The binder covers a mostly helical patch on a GIY-YIG domain-containing protein from Gammaproteobacteria. Two target helices supply a surface of aliphatic and aromatic side chains, one of them also carries acidic and polar residues, and a short stretch of strand completes the site.

Target sequence: MTTALYKFREGIPVFEQAINQLFEARPFVLGEADPPTNIGVYALFYDGALKYIGEAKGRKGLRDRLLSKHLSGDDNHTMQRVFMSKYPDRTDRRNFIKKNVSAKWLVMECPDTVSAVERLLIWALKPEWNNT

Starting design, a 67-residue minibinder: QKDSYLAQAILFLIYARGNPEEYEKNYDKGDEEKQVKFIQKVFEERYGVKNSKEEAKEIIKHLKELQ

Co-folded model of the target and the binder:
Amino acid sequence: MTTALYKFREGIPVFEQAINQLFEARPFVLGEADPPTNIGVYALFYDGALKYIGEAKGRKGLRDRLLSKHLSGDDNHTMQRVFMSKYPDRTDRRNFIKKNVSAKWLVMECPDTVSAVERLLIWALKPEWNNT
Amino acid sequence: QKDSYLAQAILFLIYARGNPEEYEKNYDKGDEEKQVKFIQKVFEERYGVKNSKEEAKEIIKHLKELQ
Repeated sequence: MTTALYKFREGIPVFEQAINQLFEARPFVLGEADPPTNIGVYALFYDGALKYIGEAKGRKGLRDRLLSKHLSGDDNHTMQRVFMSKYPDRTDRRNFIKKNVSAKWLVMECPDTVSAVERLLIWALKPEWNNT
Repeated sequence: QKDSYLAQAILFLIYARGNPEEYEKNYDKGDEEKQVKFIQKVFEERYGVKNSKEEAKEIIKHLKELQ
């Protein structure tokens, strides 16, 4: 058995634990969320359904993704487009999102694991908002 | 869509390994109707995904192949 195969097998429990920890996390509506600047994965829920799986690997991490990118009116982000017709006013739309979209997240340390978890979950669950 | 049911079977096994008491209590290997209901419950409550009875049966097919 090769050294690479042993390293792959040892990574599977860490990968499984990350997925379970993400979905066991307490959800926060975005208006009440205080995510850290660490890297990690996150899930967005609306109306009781999983709508988006994302990753944060940048310098400002989960906080930037959840509170800046997803709530920004200047972003062509899918969530802004989803609510544009019902809430054409930017302020009303942001307030609706803050009260009605919730997030779960998991702080992680390895960017490659973050990407792998994100891709598996998108493949398995096909969240509506991950489609452009 | 159909290619995702293998991945959902994998996610169900990850759930089961992380929640062994709930799995043992609710997943009856001899009763497909109970398997369908439990899979539907897990995906809706944990993952926020609603599966039809037919979709749960596809997941069960993959679970049998993985075991």

The target's Ile19, Phe23, Leu121, Trp123, Ala124 and Leu125 form the nonpolar surface, and its Glu16, Asn20 and Glu24 the polar part. The binder meets them with helices 1 and 3, while the loop after helix 3 reaches target Leu50. Every structure and outcome here comes from computer prediction, with nothing measured in an assay. Each trial mutates the best design so far, called the reference, and is compared with it.

## Trial 1: L6F+G18R

In binder helix 1, Leu6 has no steady target contact and Gly18 only grazes target Asn20. The variant ranks far better and becomes the reference. Phe6 now packs against target Trp123, while Arg18 lies along target Asn20 and forms a salt bridge with Glu24. Both the aromatic contact and the charge pair plausibly help, though their shares cannot be separated.

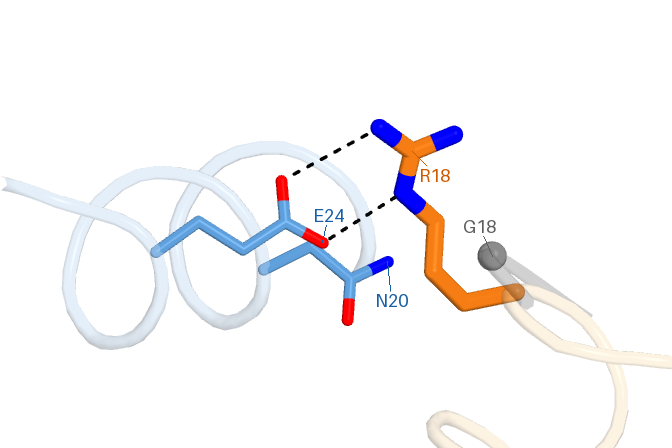
G18R beside target Asn20 and Glu24, with the old residue in gray, the new side chain in orange and target residues in blue. Each close-up shows one of several predicted models, with close polar atoms joined by dashes; the text counts only contacts that most of the models share.

## Trial 2: R17N+F43Y

Binder Arg17, in helix 1, forms a salt bridge with target Glu16, and Phe43, in helix 3, rests on target Leu125. This pair ranks far worse. Asn17 hydrogen-bonds to Glu16 and Tyr43 still meets Leu125, but binder Arg46 leaves target Phe23. Losing the charge pair may be costly, as may bringing a hydroxyl near a nonpolar surface.

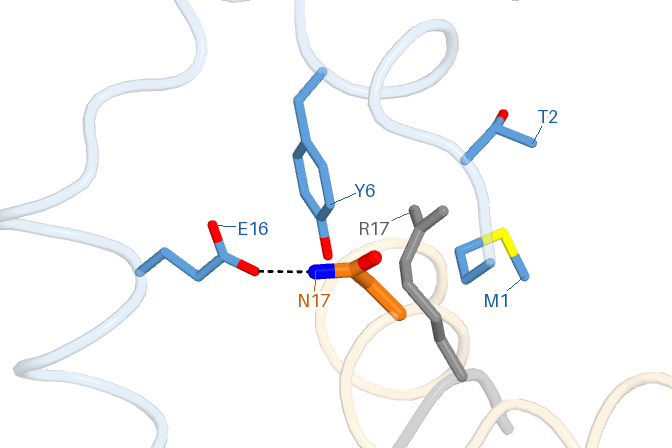
R17N with target Glu16 and nearby Met1, Thr2 and Tyr6.

## Trial 3: F6W+F43L

Two binder rings change: Phe6, on target Trp123, and Phe43, on target Leu125. The result ranks far worse. Trp6 keeps its partner, whereas Leu43 has no steady contact. Leucine's shorter reach is a likely cause, although the bulkier Trp6 may contribute.

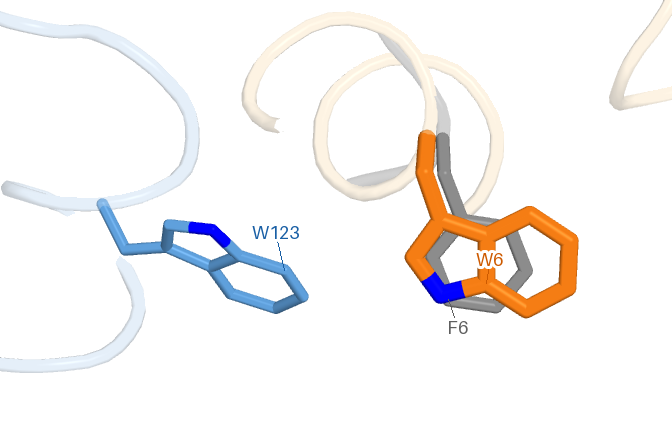
F6W next to target Trp123.

## Trial 4: R17S+Y47K

Binder Arg17 pairs with target Glu16, and Tyr47, in helix 3, covers target Phe23 and Leu125. With both replaced, the design ranks far worse. It cannot be placed confidently on the target, so its contacts are unknown. Serine cannot form the salt bridge, and lysine probably suits the nonpolar patch less than a ring does.

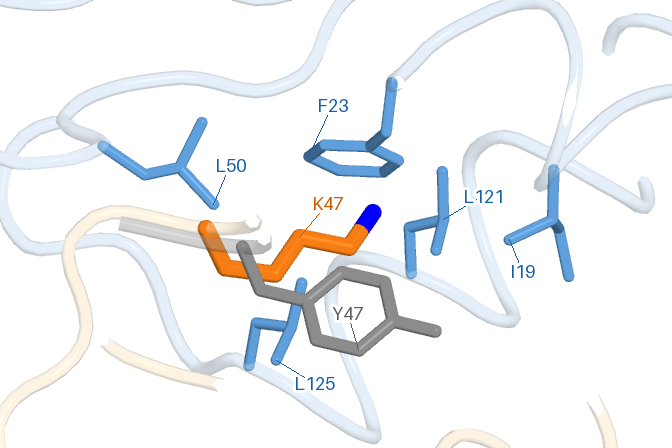
Y47K laid onto the reference pose, among target Ile19, Phe23, Leu50, Leu121 and Leu125.

## Trial 5: A7W+R17Y

Ala7, in binder helix 1, sits against target Trp123 and Ala124, while Arg17 bridges to target Glu16. The variant ranks worse. Trp7 extends to target Leu120 and binder Gln8 gains target Leu125, but Tyr17 hardly reaches Glu16. Binder Leu11 and Arg46 also lose their packing on target Ala124 and Phe23, respectively. The added nonpolar contact apparently fails to repay these losses.

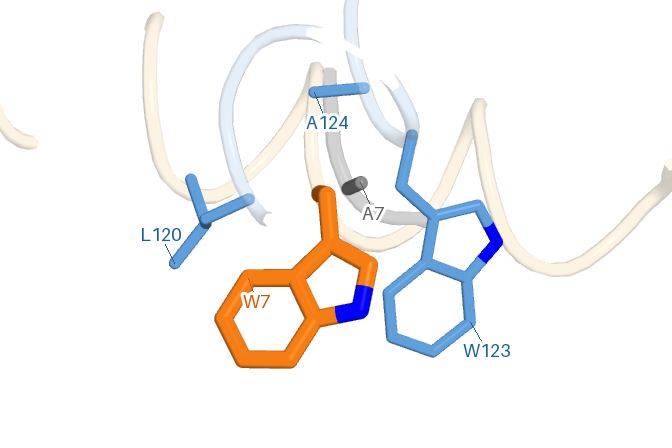
A7W with target Leu120, Trp123 and Ala124.

## Trial 6: D3P+R46Q

Asp3, in the binder's opening loop, only brushes target Trp123. Arg46, in helix 3, packs against target Phe23 and Glu24 and forms a salt bridge with the latter. Together the mutations rank far worse. Pro3 meets target Leu125 and Lys126, and binder Ser4 gains a backbone hydrogen bond with Trp123, but Gln46 makes only glancing contact. The loss at position 46 seems the likelier cause.

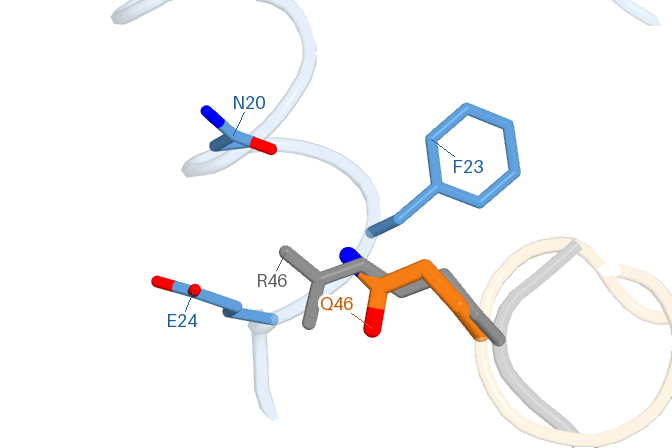
R46Q facing target Asn20, Phe23 and Glu24.

## Trial 7: E32L+R46Y

Glu32, in binder helix 3, has no steady target contact, while Arg46 engages target Phe23 and Glu24. The ranking is essentially unchanged, and the reference stays. Leu32 remains off the interface. Tyr46 keeps the packing and hydrogen-bonds to target Asn20 and Glu24, and binder Ile14 and Val49 pick up target Ile19 and Leu50, respectively. A ring with a polar tip can apparently stand in for arginine here.

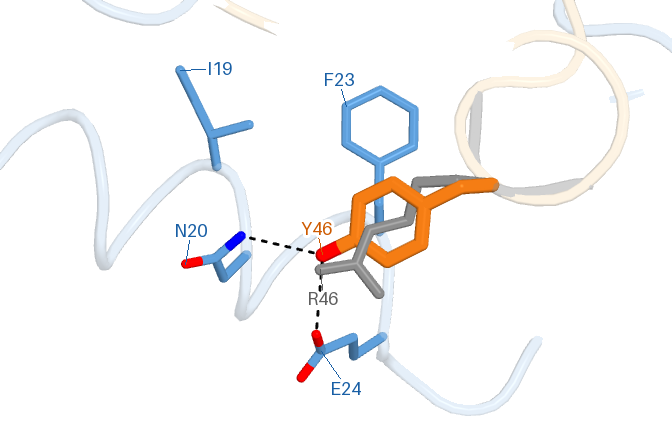
R46Y with target Ile19, Asn20, Phe23 and Glu24.

## Trial 8: R18Q+R46S

Binder Arg18 and Arg46 both form salt bridges with target Glu24, and they lean on target Asn20 and Phe23, respectively. The double mutant ranks far worse. Gln18 still lies on Asn20, Ser46 scarcely reaches Phe23, and binder Tyr47 loses target Leu125. Leaving Glu24 without a partner probably accounts for much of the drop.

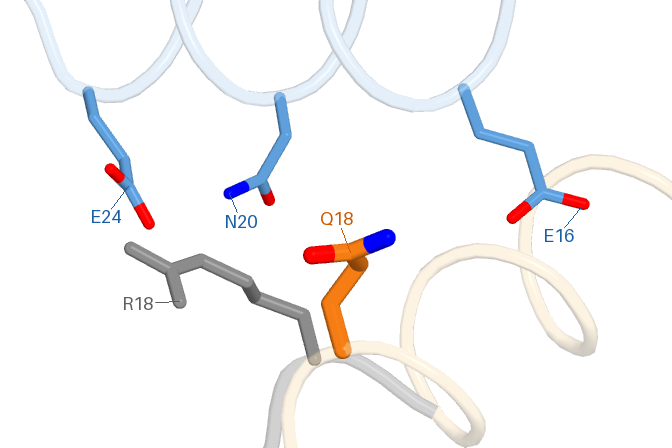
R18Q near target Glu16, Asn20 and Glu24.

## Trial 9: Q8E+R46F

Gln8, in binder helix 1, hydrogen-bonds to the backbone of target Ala124, and Arg46 holds target Phe23 and Glu24. This design ranks worse, even though binder Val49 gains target Leu50. Phe46 preserves the packing but lacks the hydroxyl that lets tyrosine make hydrogen bonds. Glu8 only skims Ala124, perhaps because a carboxylate cannot donate a hydrogen bond to a backbone carbonyl. Either loss could matter.

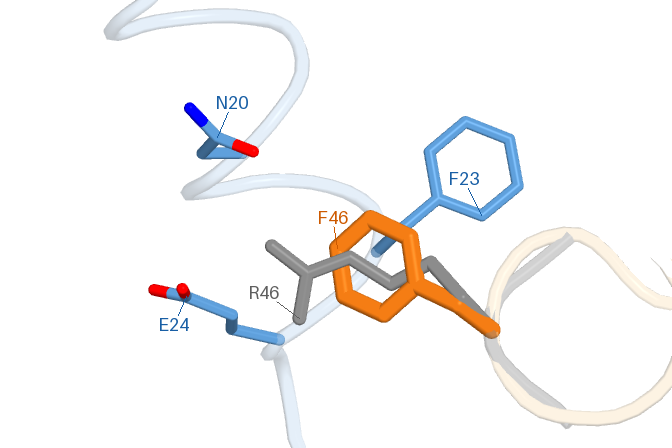
R46F alongside target Asn20, Phe23 and Glu24.

## Trial 10: D3G+E58Q

Binder Asp3 lightly touches target Trp123, and Glu58, in helix 4, has no steady contact. The variant ranks better, and both mutations join the reference. Gly3 grazes the target from Trp123 to Lys126, and Gln58 stays off the interface. Binder Ser4 now packs against Trp123 and shares a backbone hydrogen bond with it.

Glycine's flexibility may let the loop settle, although the same hydrogen bond does not rescue trial 6. Removing two negative charges might also suit a site that carries glutamates.

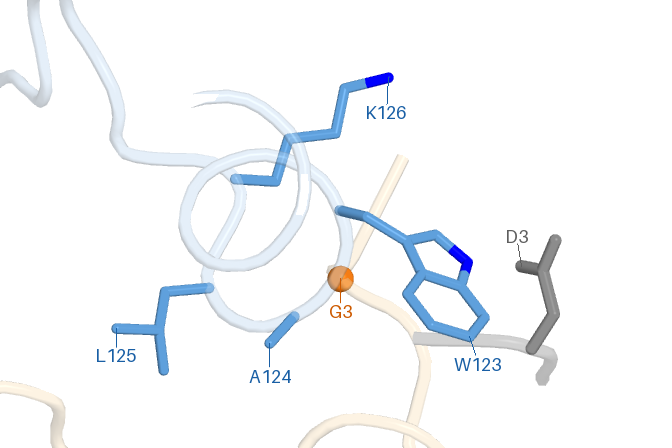
D3G, with the old binder laid onto the new pose, beside target Trp123, Ala124, Leu125 and Lys126.

## Trial 11: F6L+R17S

Binder Phe6 rests on target Trp123, and in this reference Arg17 both packs against target Glu16 and pairs with its charge. The mutant ranks far worse. Leu6 still contacts Trp123, but Ser17 has no steady partner. The broken salt bridge is the more evident explanation, though the missing ring may add to it.

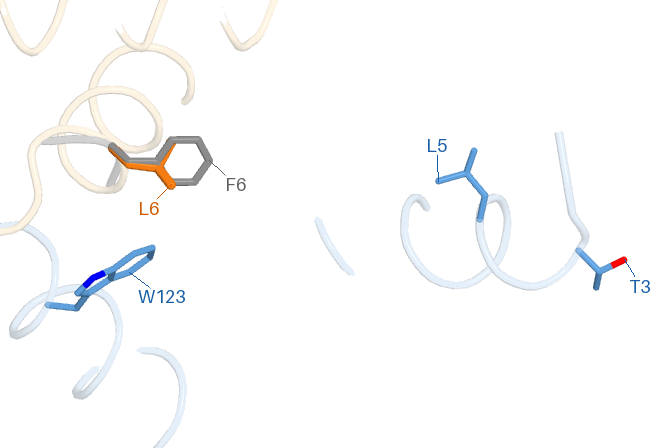
F6L with target Trp123, Thr3 and Leu5.

## Trial 12: R17I+R46K

Binder Arg17 pairs with target Glu16. Arg46 now hydrogen-bonds to target Asn20 as well as engaging Phe23 and Glu24. The variant ranks far worse, and no reliable pose emerges. Isoleucine removes one charge, while lysine keeps the other but lacks arginine's broad hydrogen-bonding group. Lysine's own effect cannot be judged from this pair.

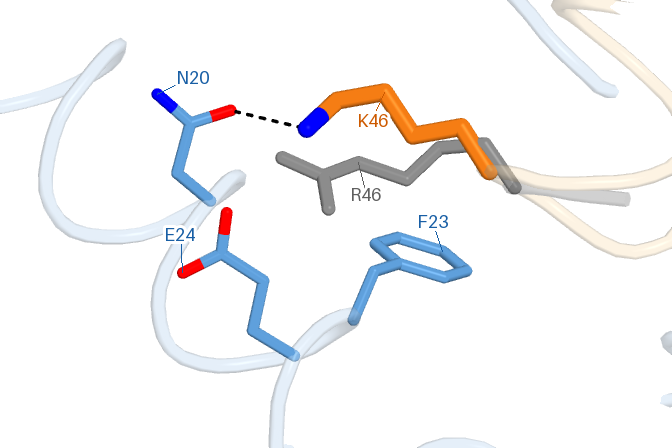
R46K with target Asn20, Phe23 and Glu24.

## Trial 13: Q8F+R18P

Binder Gln8 bonds to the backbone of target Ala124 and lies against Leu125, while Arg18 contacts target Asn20 and Glu24. This combination ranks far worse, with its placement left uncertain. Neither new side chain can make the old polar interactions, and proline, which lacks a backbone amide hydrogen, may also distort helix 1.

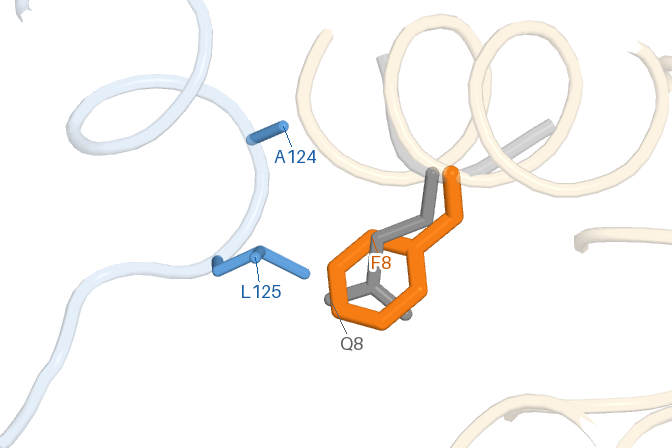
Q8F beside target Ala124 and Leu125.

## Trial 14: F43L+G48L

Binder Phe43 sits on target Leu125, and the loop residue Gly48 makes a backbone-to-backbone hydrogen bond with target Leu50. With leucine at both positions, the design ranks far worse. Leu43 again loses contact. Leu48 trades the hydrogen bond for packing on target Phe45, Ala49 and Leu50, and binder Leu11 and Ile14 gain target Leu120 and Ile19, respectively. The extra packing seems a poor substitute for the ring, the backbone pairing or both.

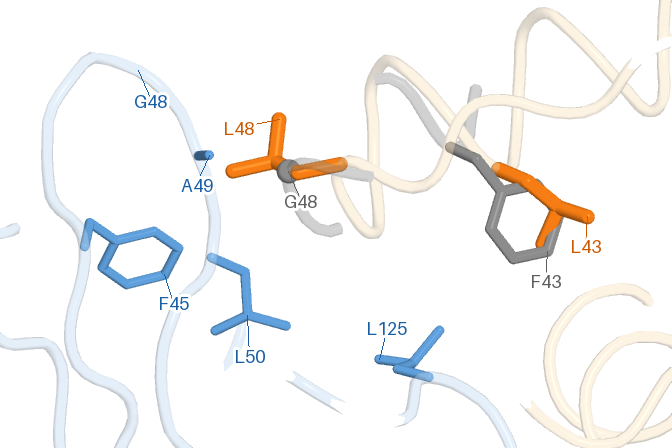
F43L+G48L with target Phe45, Gly48, Ala49, Leu50 and Leu125.

## Trial 15: L11I+L13K

In binder helix 1, Leu11 nestles among target Ile19, Leu121, Ala124 and Leu125, whereas Leu13 has no steady contact. The variant ranks about level with the reference and is not carried forward. Ile11 retains only Ile19. Binder Arg17 and Arg46 lose their packing on the target glutamates, and Arg46 its hydrogen bond to target Asn20, though the salt bridges remain. The contacts do not explain why these losses cost so little.

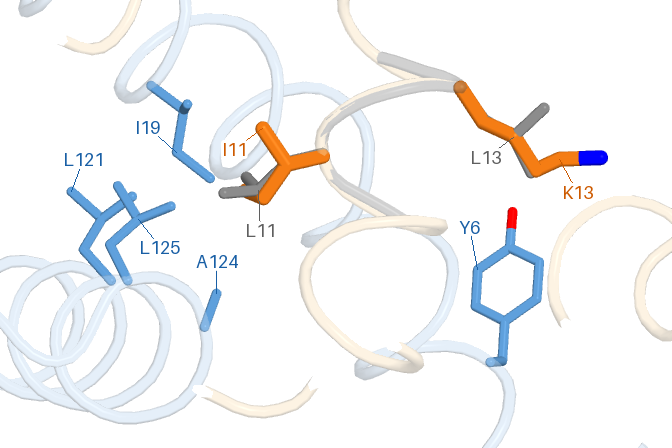
L11I+L13K with target Tyr6, Ile19, Leu121, Ala124 and Leu125.

## Trial 16: R17M+R46M

Binder Arg17 and Arg46 combine packing with salt bridges to target Glu16 and Glu24, respectively. The methionine version ranks far worse. Both new side chains keep the packing, and binder Val49 shifts from target Leu125 to Leu50. Because methionine is long but uncharged, this suggests that the polar interactions matter at one or both positions.

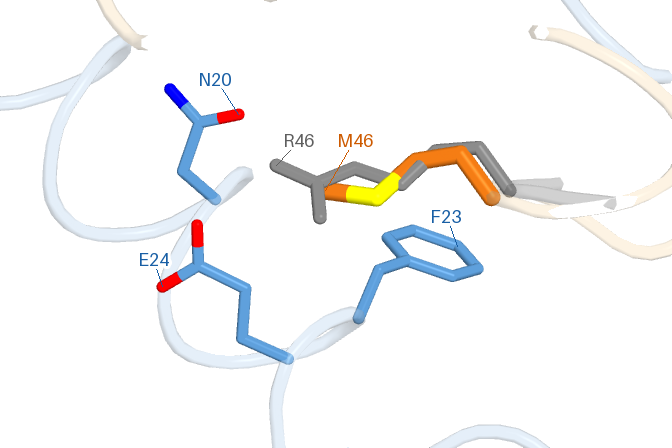
R46M opposite target Asn20, Phe23 and Glu24.

## Trial 17: Q8Y+V49W

Binder Gln8 and the loop residue Val49 both touch target Leu125, and Gln8 also bonds to the backbone of target Ala124. The pair ranks far worse and yields no dependable pose. Two large rings may crowd Leu125, but that remains conjecture.

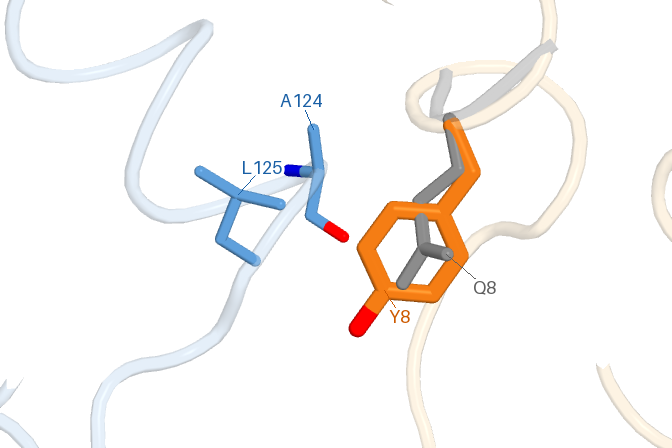
Q8Y laid onto the reference pose, next to target Ala124 and Leu125.

## The resulting design

The best design is the reference from trial 10, carrying D3G+L6F+G18R+E58Q. It ranks far better than the start, and its interface is predicted with confidence.

Final sequence: QKGSYFAQAILFLIYARRNPEEYEKNYDKGDEEKQVKFIQKVFEERYGVKNSKEEAKQIIKHLKELQ

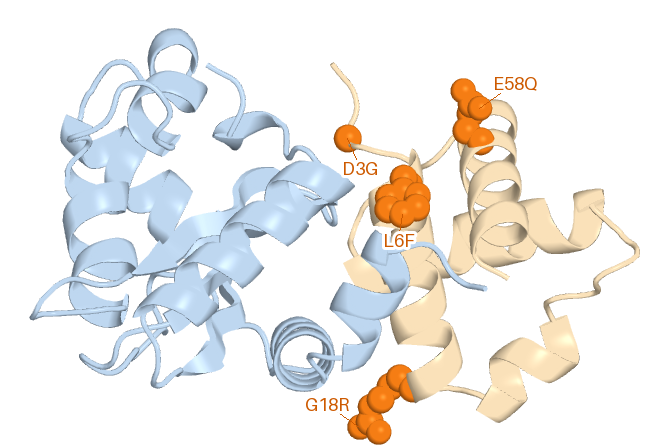
The final complex, with the target in pale blue, the binder in pale orange and side chains that differ from the start as orange spheres.

The predictions favor a binder that covers the target's nonpolar surface and gives its glutamates partners, although paired mutations leave each position's share uncertain. Binder Arg17 serves target Glu16, and every variant replacing it ranks worse or far worse. Binder Arg18 and Arg46 serve target Glu24. Position 46 appears to need both packing and polar bonding, and tyrosine is the only replacement tried there that holds level.

On the nonpolar surface, the favored binder sets Phe6 and a small Ala7 against target Trp123, an aliphatic residue at position 11 against Ile19, Phe43 and Val49 against Leu125, and Tyr47 against Phe23. Binder Ser4, Gln8 and Gly48 hydrogen-bond to the target backbone, with Ser4 perhaps helped by a flexible Gly3. The changes to avoid, by these predictions, are leaving either glutamate unpartnered, shortening Phe43, putting charge at position 47 or proline at 18, and adding bulk at positions 8, 48 or 49.